# Shaping a minibinder against shikimate kinase

A tryptophan on one of the target's helices offered a broad aromatic face to the binder, with charged residues beside it and loops nearby. The target was shikimate kinase from Morganellaceae, and the starting design was a helical minibinder of 71 residues.

Target sequence: MNNIYIIGPFGAGKTTLSKLISKKLGKELISLDSIRWSVYEKIGYDLNHVEQLVKKHKFIDLYRYNRKFESELVKKVVQNASNKVVDFGAGHSIIEDDLDFEYIRNQMKEKGTTIFLDKSSHIGVHSFHPEEVFLNNYFLASKCNQKLSDITITVDNKSKLQVLNKALSALKSMEVI

Starting binder: DEFEVFSALIEFASKVKNPKDLKELKKELRKVLGKEDGDKLFKEAEEAEKRMGFKAITAVVVNFFLSAILN

All structures, and the effect of every mutation, were inferred by computation rather than measured. Each variant was made from the current lead, initially the starting design, and mutations always refer to the binder.

## 1. Phe3→Asn + Ile10→Ala

In the binder's first helix, Phe3 rested against target Glu132 and Ile10 against target Phe59. With both replaced, predicted engagement with the target remained about steady, and the lead was unchanged. Asn3 met target Ser127, while Ala10 still reached Phe59. Binder Phe6 and Thr58 also joined that ring, perhaps compensating for the smaller side chains.

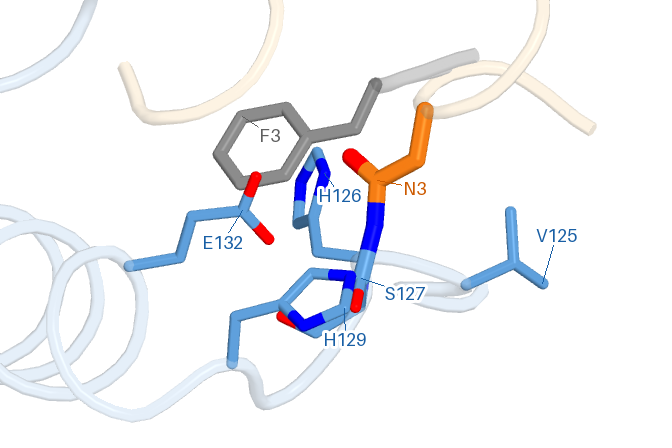
Phe3→Asn near target Ser127 and Glu132, with the old side chain in gray, the new one in orange and target residues in blue. Dashes in these pictures mark polar contacts in a single prediction; only those that persist from model to model count as bonds in the text.

## 2. Ala59→Val + Asn71→Ser

Ala59, in the fourth helix, touched target Trp37 and Tyr45, and the terminal Asn71 touched target Pro9. With these mutations, the modelled complex seemed about as tightly bound, so neither was kept. Val59 added target Leu47 and Val50, and Ser71 hydrogen-bonded to the backbone of target Phe10. Binder Met52 lost Leu47, however, suggesting that contacts had partly been traded.

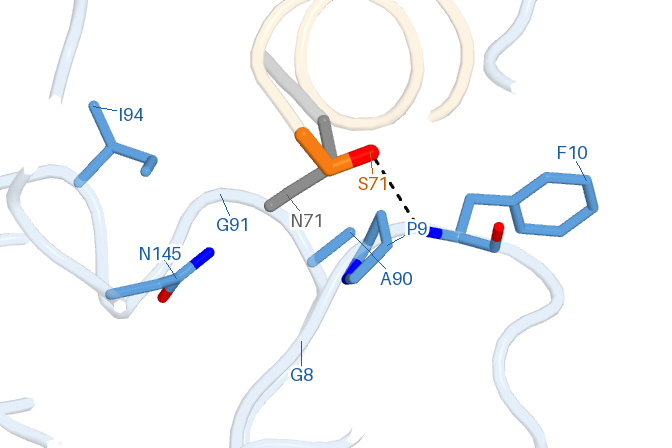
Asn71→Ser beside target Pro9, Phe10 and Ala90.

## 3. Leu70→Tyr

Leu70, in the binder's tail, lay against target Tyr63, Gly91 and Phe139. Predicted binding strength for the tyrosine variant seemed level with the current lead, which stayed in place. Tyr70 retained only Phe139, so the other contacts of the leucine may have contributed little.

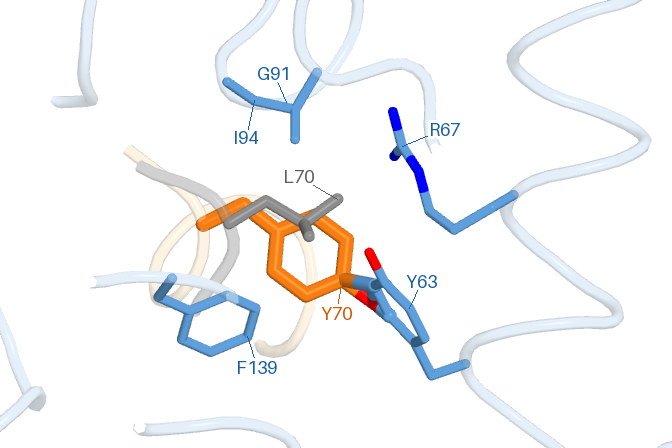
Leu70→Tyr among target Tyr63, Gly91 and Phe139.

## 4. Glu4→Val + Ala48→Tyr + Val60→Phe + Asn71→Trp

Glu4 in the first helix had no consistent partner. Ala48 and Val60, from the third and fourth helices, both met target Trp37, and Asn71 met target Pro9. Checked in silico, the combination looked like a large downgrade and was discarded. The binder could not be placed reliably. Aromatic rings may have crowded Trp37, but no single mutation could be blamed.

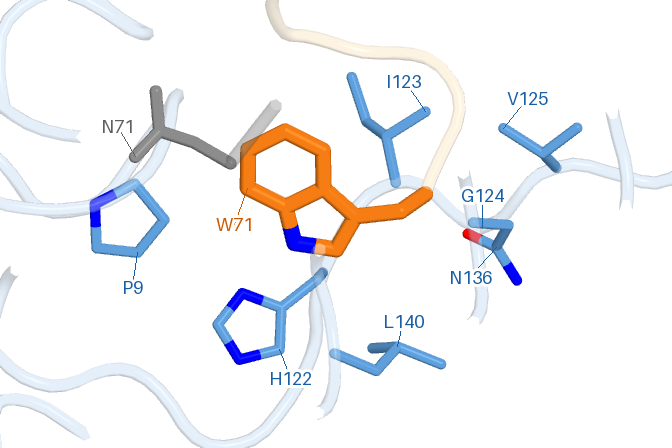
Asn71→Trp, laid onto the earlier design's pose, near target Pro9, His122 and Asn136.

## 5. Ile69→Leu

Ile69, at the end of the fourth helix, contacted target Phe139. The leucine variant's engagement was predicted to hold steady, and it was not adopted. Leu69 touched target Ile123 instead, apparently exchanging one hydrophobic contact for another of similar worth.

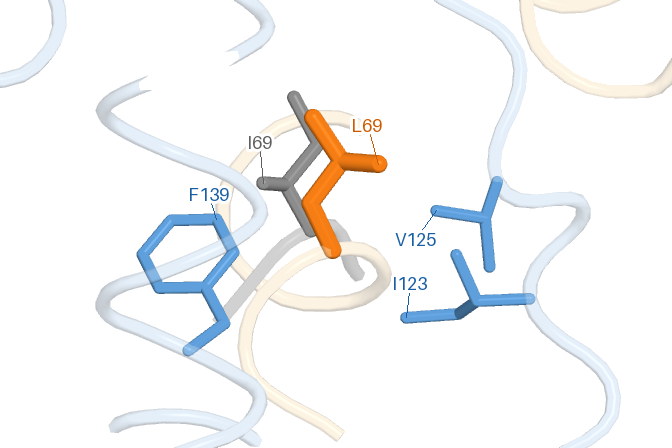
Ile69→Leu with target Ile123, Val125 and Phe139.

## 6. Ser67→Ala

Ser67, in the fourth helix, only grazed target Ala90 and Gly91. With alanine there, the modelled complex seemed more tightly bound, and this variant became the current lead. Ala67 brushed target Ala90 and His92, while binder Met52 gained target Trp37 and binder Arg51 lost its salt bridge to target Glu41. These contacts offered no clear explanation. Alanine may have helped by favoring the helix and removing a hydroxyl that was costly to bury.

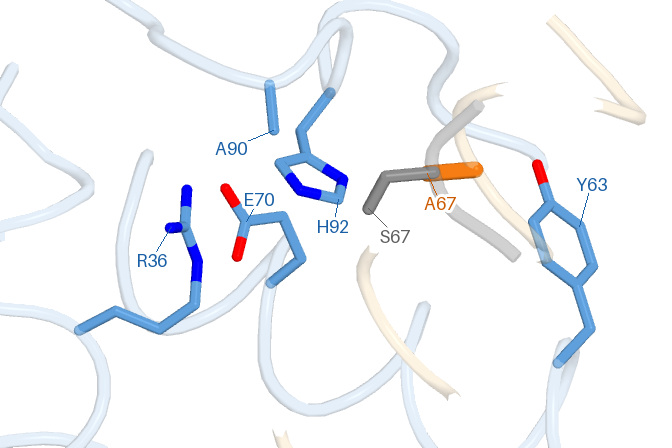
Ser67→Ala near target Ala90 and His92.

## 7. Ala59→Ile

Binder Ala59 sat against target Trp37 and Tyr45. Computed binding strength for the isoleucine variant seemed lower than for the current lead, so alanine stayed. Ile59 additionally reached target Leu47 and Val50, just as the tolerated valine had. The contacts alone did not explain the loss, although the bulkier side chain may have fitted awkwardly.

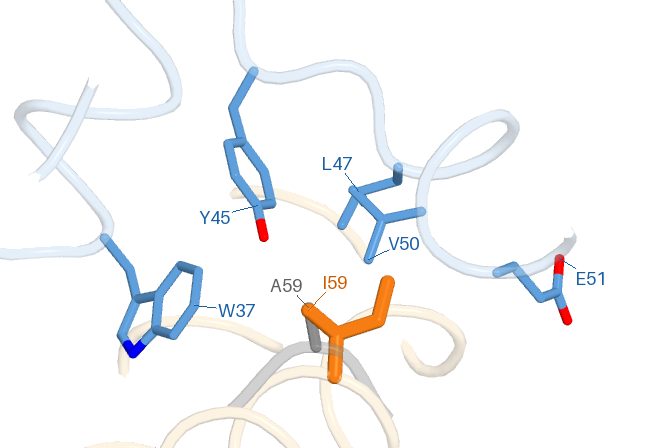
Ala59→Ile among target Trp37, Tyr45, Leu47 and Val50.

## 8. Ala48→Val + Met52→Phe + Val62→Gly + Leu70→Asn

In the third helix, Ala48 touched target Trp37, and Met52 spanned target Trp37, Glu41, Tyr45 and Leu47. Val62 in the fourth helix met target Leu62, and Leu70 met target Tyr63 and Phe139. Checked in silico, the set looked like a large upgrade, and all four mutations entered the lead.

Val48 and Phe52 both lay against Trp37, while Gly62 made only glancing contact. Asn70 formed a backbone-to-backbone hydrogen bond with target Phe10 and also bonded to the backbone of target Ala90. Fuller cover of the tryptophan, less bulk at position 62 and a polar anchor for the tail were all plausible contributors, but none was isolated.

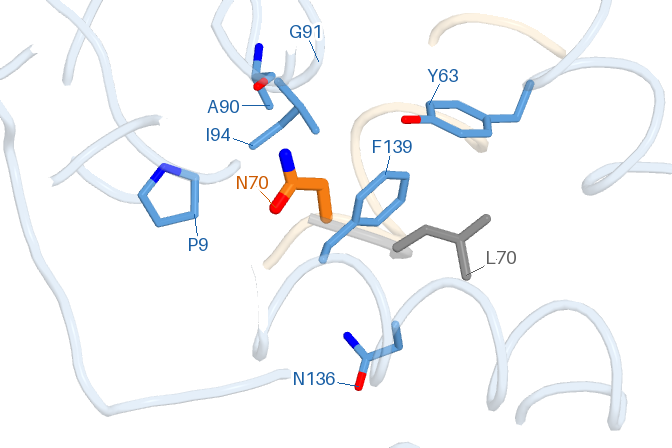
Leu70→Asn beside target Pro9, Ala90 and Phe139.

## 9. Phe52→Met + Gly62→Val + Ala67→Ser + Asn70→Leu

Phe52 covered target Trp37, Glu41 and Leu47, Gly62 and Ala67 skimmed the surface, and Asn70 bonded to target Phe10 and Ala90. With the starting residues restored at these positions, predicted engagement faded sharply, and the variant was dropped. The binder shifted, Met52 missed Trp37, and Leu70 lacked the hydrogen bonds, although Ser67 made one to Ala90. Val48, the only remaining mutation, evidently could not sustain the gain alone.

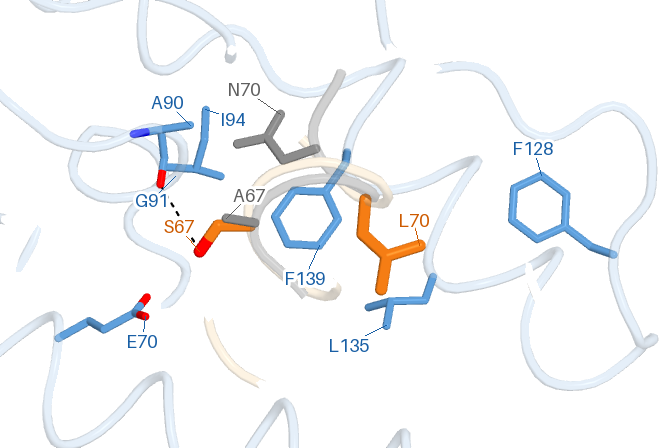
Asn70→Leu + Ala67→Ser near target Ala90, Leu135 and Phe139.

## 10. Gly62→Met + Asn70→Ala

Gly62 lay lightly against target Val54, Phe59 and Leu62, while Asn70 held the target backbone at Phe10 and Ala90. With this pair of mutations, the modelled complex seemed far more loosely bound, and the lead stood. No dependable arrangement emerged. Methionine may have been too long for its space, alanine may have loosened the tail, or both.

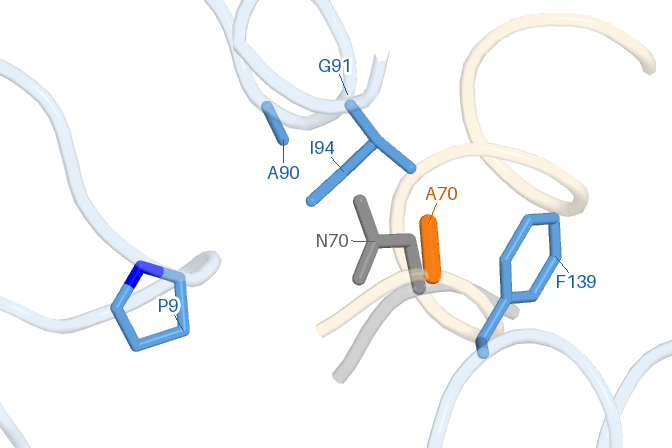
Asn70→Ala with target Pro9, Ala90 and Phe139.

## 11. Lys40→Tyr + Ile69→His

Lys40, in the third helix, hydrogen-bonded to target Thr15 and formed a salt bridge with target Asp33. Ile69 nestled among target Glu132, Leu135, Asn136 and Phe139. Predicted binding strength for the variant seemed far lower than for the current lead, and it was set aside. Its position on the target was uncertain. Losing a charge pair or putting a polar ring against hydrophobic residues could each have been costly.

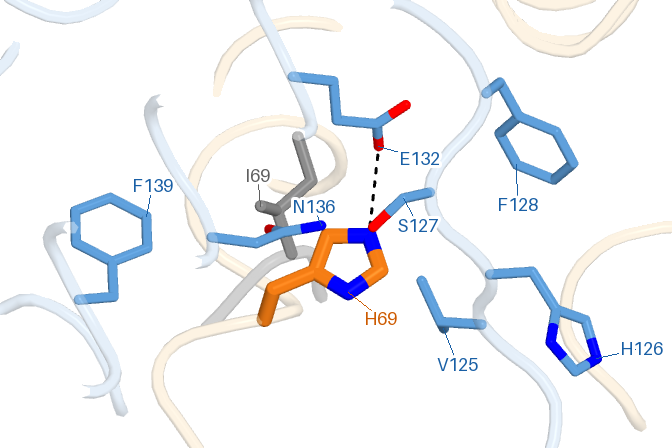
Ile69→His near target Glu132, Asn136 and Phe139.

## 12. Phe3→Tyr + Ile69→Leu + Asn70→Tyr + Asn71→Ser

Phe3 touched target Phe128, and Ile69 the target helix around Leu135. In the tail, Asn70 bonded to target Phe10 and Ala90, and Asn71 to target Lys119, His122 and Ile123. Checked in silico, the changes looked like a wash and were not kept.

Tyr3 added target His57, His129 and Glu132, Leu69 kept most of its predecessor's contacts, and Ser71 lost the terminal hydrogen bonds. Tyr70 preserved the backbone bond to Phe10 and bonded to target Asn145, suggesting that asparagine was not the only way to hold the tail.

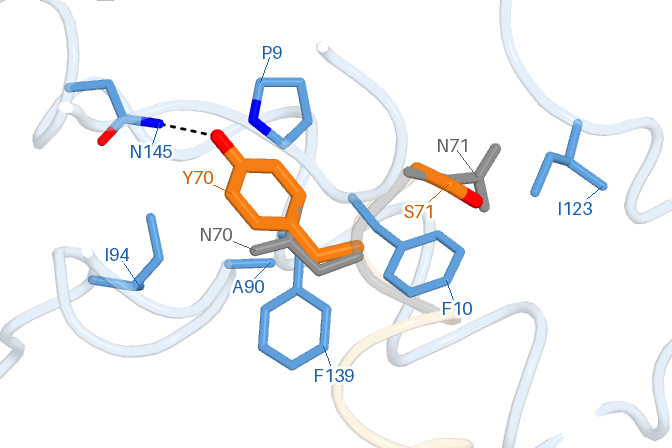
Asn70→Tyr + Asn71→Ser among target Phe10, Ala90, Ile123 and Asn145.

## 13. Glu44→Gln + Phe65→Tyr

Glu44, in the third helix, made a salt bridge with target Arg36 and a hydrogen bond with target Trp37. Phe65, in the fourth, touched target Phe59 and Glu132. The variant's predicted engagement fell steeply, and it was rejected. No trustworthy pose was available to inspect. Although both mutations were conservative, one removed a paired charge and the other added a hydroxyl that may have lacked room.

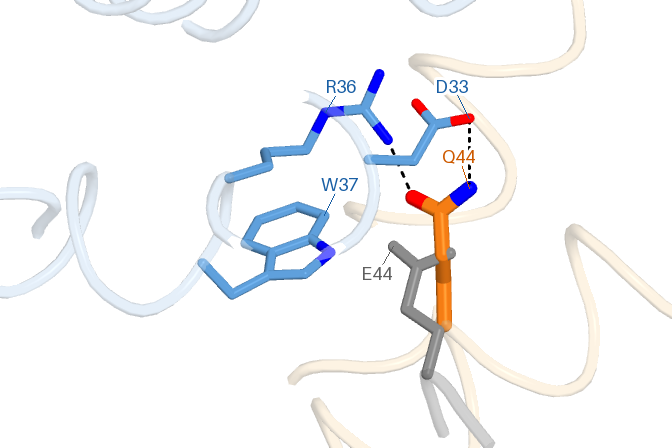
Glu44→Gln beside target Asp33, Arg36 and Trp37.

## 14. Asp1→Ser + Glu2→Leu

At the binder's amino terminus, Asp1 hydrogen-bonded to target Ser127 and Glu2 touched target Ile123. With both acids replaced, the modelled complex seemed more tightly bound, and the variant became the current lead. Ser1 stayed against Ser127, and Leu2 grazed target Glu132. Binder Phe3 moved onto target His57 and Phe59 and gained a backbone hydrogen bond to Glu132. Removing negative charge near that glutamate may have allowed the rearrangement.

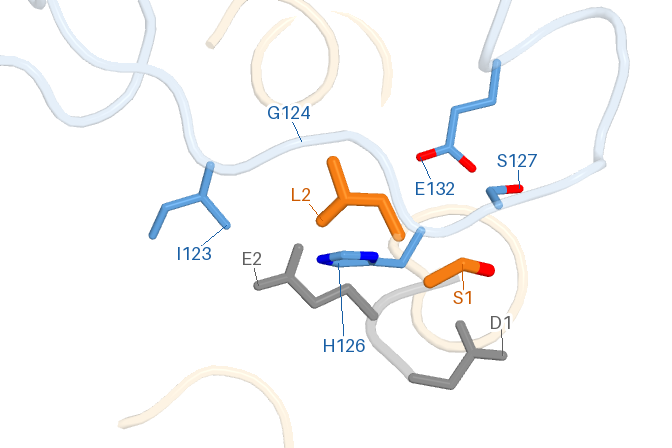
Asp1→Ser + Glu2→Leu near target Ile123, Ser127 and Glu132.

## 15. Thr58→Lys + Ile69→Leu

In the fourth helix, Thr58 met target Glu51 and Val54, and Ile69 met target Glu132, Leu135, Asn136 and Phe139. Computed binding strength for the variant seemed far lower than for the current lead, so neither mutation was retained. Lys58 gained a salt bridge to Glu51, but binder Glu44 and Phe52 lost their packing against target Trp37, and binder Asn71 lost its bond to Asn136. Since Leu69 had been tolerated in earlier backgrounds, the lysine was the likelier cause.

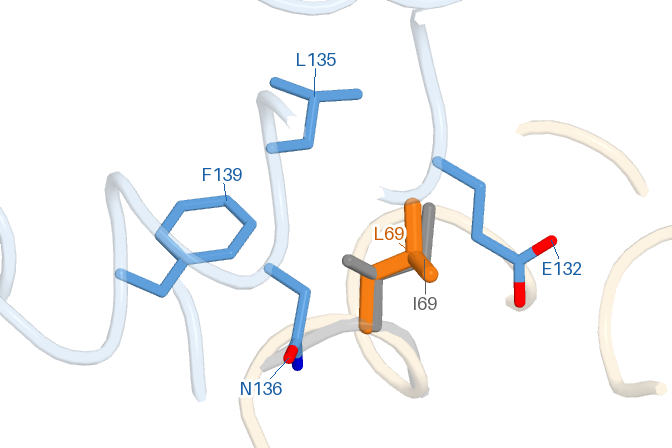
Ile69→Leu against target Glu132, Leu135, Asn136 and Phe139.

## 16. Ala56→Lys + Ala59→Ile

Early in the fourth helix, Ala56 brushed target Leu47 and Ala59 rested on target Val50. Checked in silico, the pair looked like an even trade, leaving the lead unchanged. Lys56 bonded to target Asn48 and paired with target Glu51, while Ile59 spread onto target Trp37, Leu47 and Glu51. Binder Thr58 lost its contacts. The lysine may have offset a cost of isoleucine, although the background had also changed since variant 7.

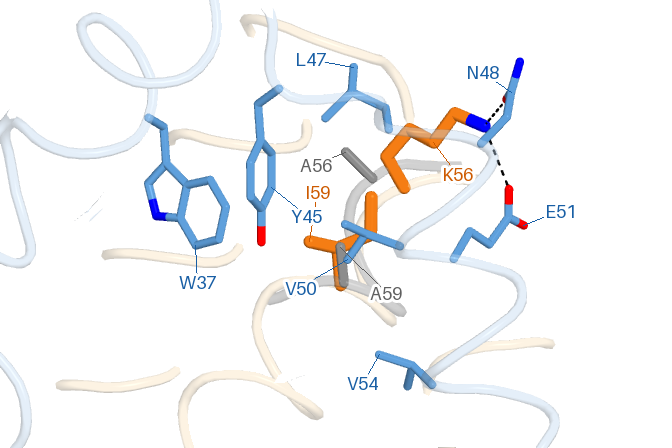
Ala56→Lys + Ala59→Ile among target Trp37, Leu47, Asn48 and Glu51.

## 17. Val48→Lys + Ala67→Leu

Val48 lay on target Trp37, and Ala67 just reached target Phe10 and Ala90. The variant's engagement was predicted to fade, and it was not carried forward. Lys48 still touched Trp37, but binder Phe52 no longer did, and Leu67 made only faint contacts despite its size. Disturbed packing at the tryptophan was one possible cause, and a poor fit for leucine another.

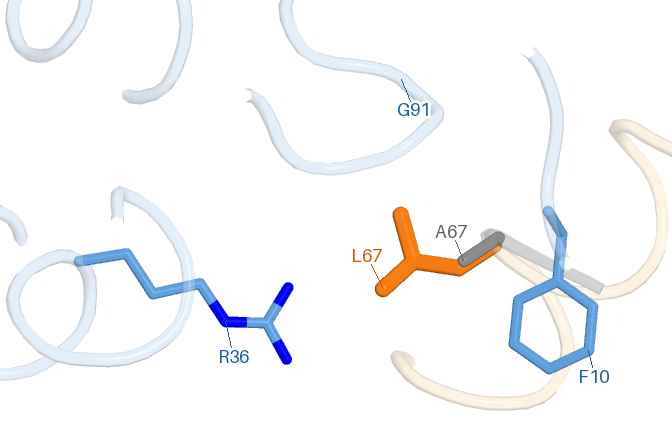
Ala67→Leu near target Phe10, Arg36 and Gly91.

## 18. Leu2→Arg + Phe3→Gly

Leu2 skimmed target Glu132, while Phe3 bonded to it through the backbone and lay against target His57, Phe59 and His129. With these mutations, the modelled complex seemed more loosely bound, and the lead was retained. Both new residues made only slight contact around target His126. Loss of the aromatic packing probably mattered, though the arginine's effect could not be separated.

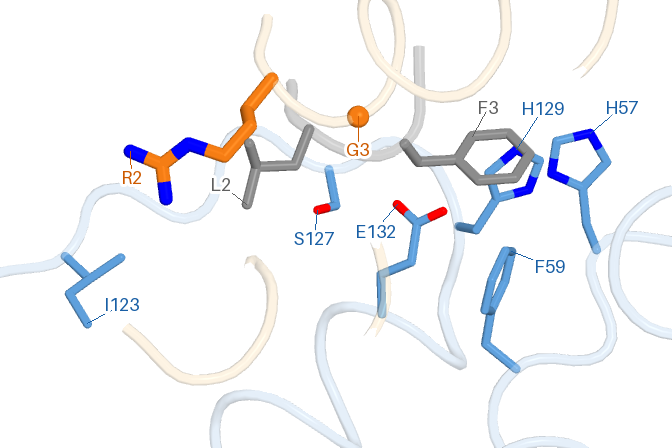
Leu2→Arg + Phe3→Gly with target His57, Phe59, His129 and Glu132.

## The resulting design

Variant 14 was the best overall, with predicted binding far better than that of the starting design. It carried Asp1→Ser + Glu2→Leu + Ala48→Val + Met52→Phe + Val62→Gly + Ser67→Ala + Leu70→Asn, and its interface was modelled with confidence.

Final binder: SLFEVFSALIEFASKVKNPKDLKELKKELRKVLGKEDGDKLFKEAEEVEKRFGFKAITAVVGNFFLAAINN

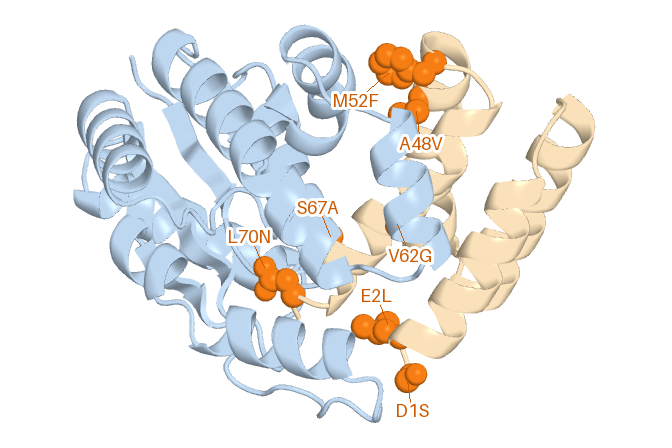
The whole final complex, with the target in pale blue, the binder in pale orange and side chains that differ from the start as orange spheres.

## What the target wanted from a binder

The predictions favored hydrophobic cover for target Trp37, supplied by binder Val48, Phe52 and Val60, with polar partners alongside. Binder Glu44 paired with target Arg36 and bonded to the tryptophan, while binder Asn63 bonded to target Tyr45 and Asn66. A second patch, around target Phe59, took the binder's nonpolar Phe3, Ile10, Phe65 and Leu66.

Toward the tail, the favored designs placed an aliphatic residue at position 69 against target Leu135 and Phe139, followed by asparagine or tyrosine at 70, bonded through its backbone to target Phe10. They also had small residues at binder positions 59, 62 and 67, and uncharged side chains at 1 and 2.

The predictions disfavored variants that put several new aromatic rings near the interface, neutralized binder Lys40 or Glu44, removed the ring of binder Phe3, or placed lysine at 48 or 58, although each warning came from combined mutations. Added contacts were often no help, and even a new salt bridge did not rescue a variant that had lost packing on the tryptophan.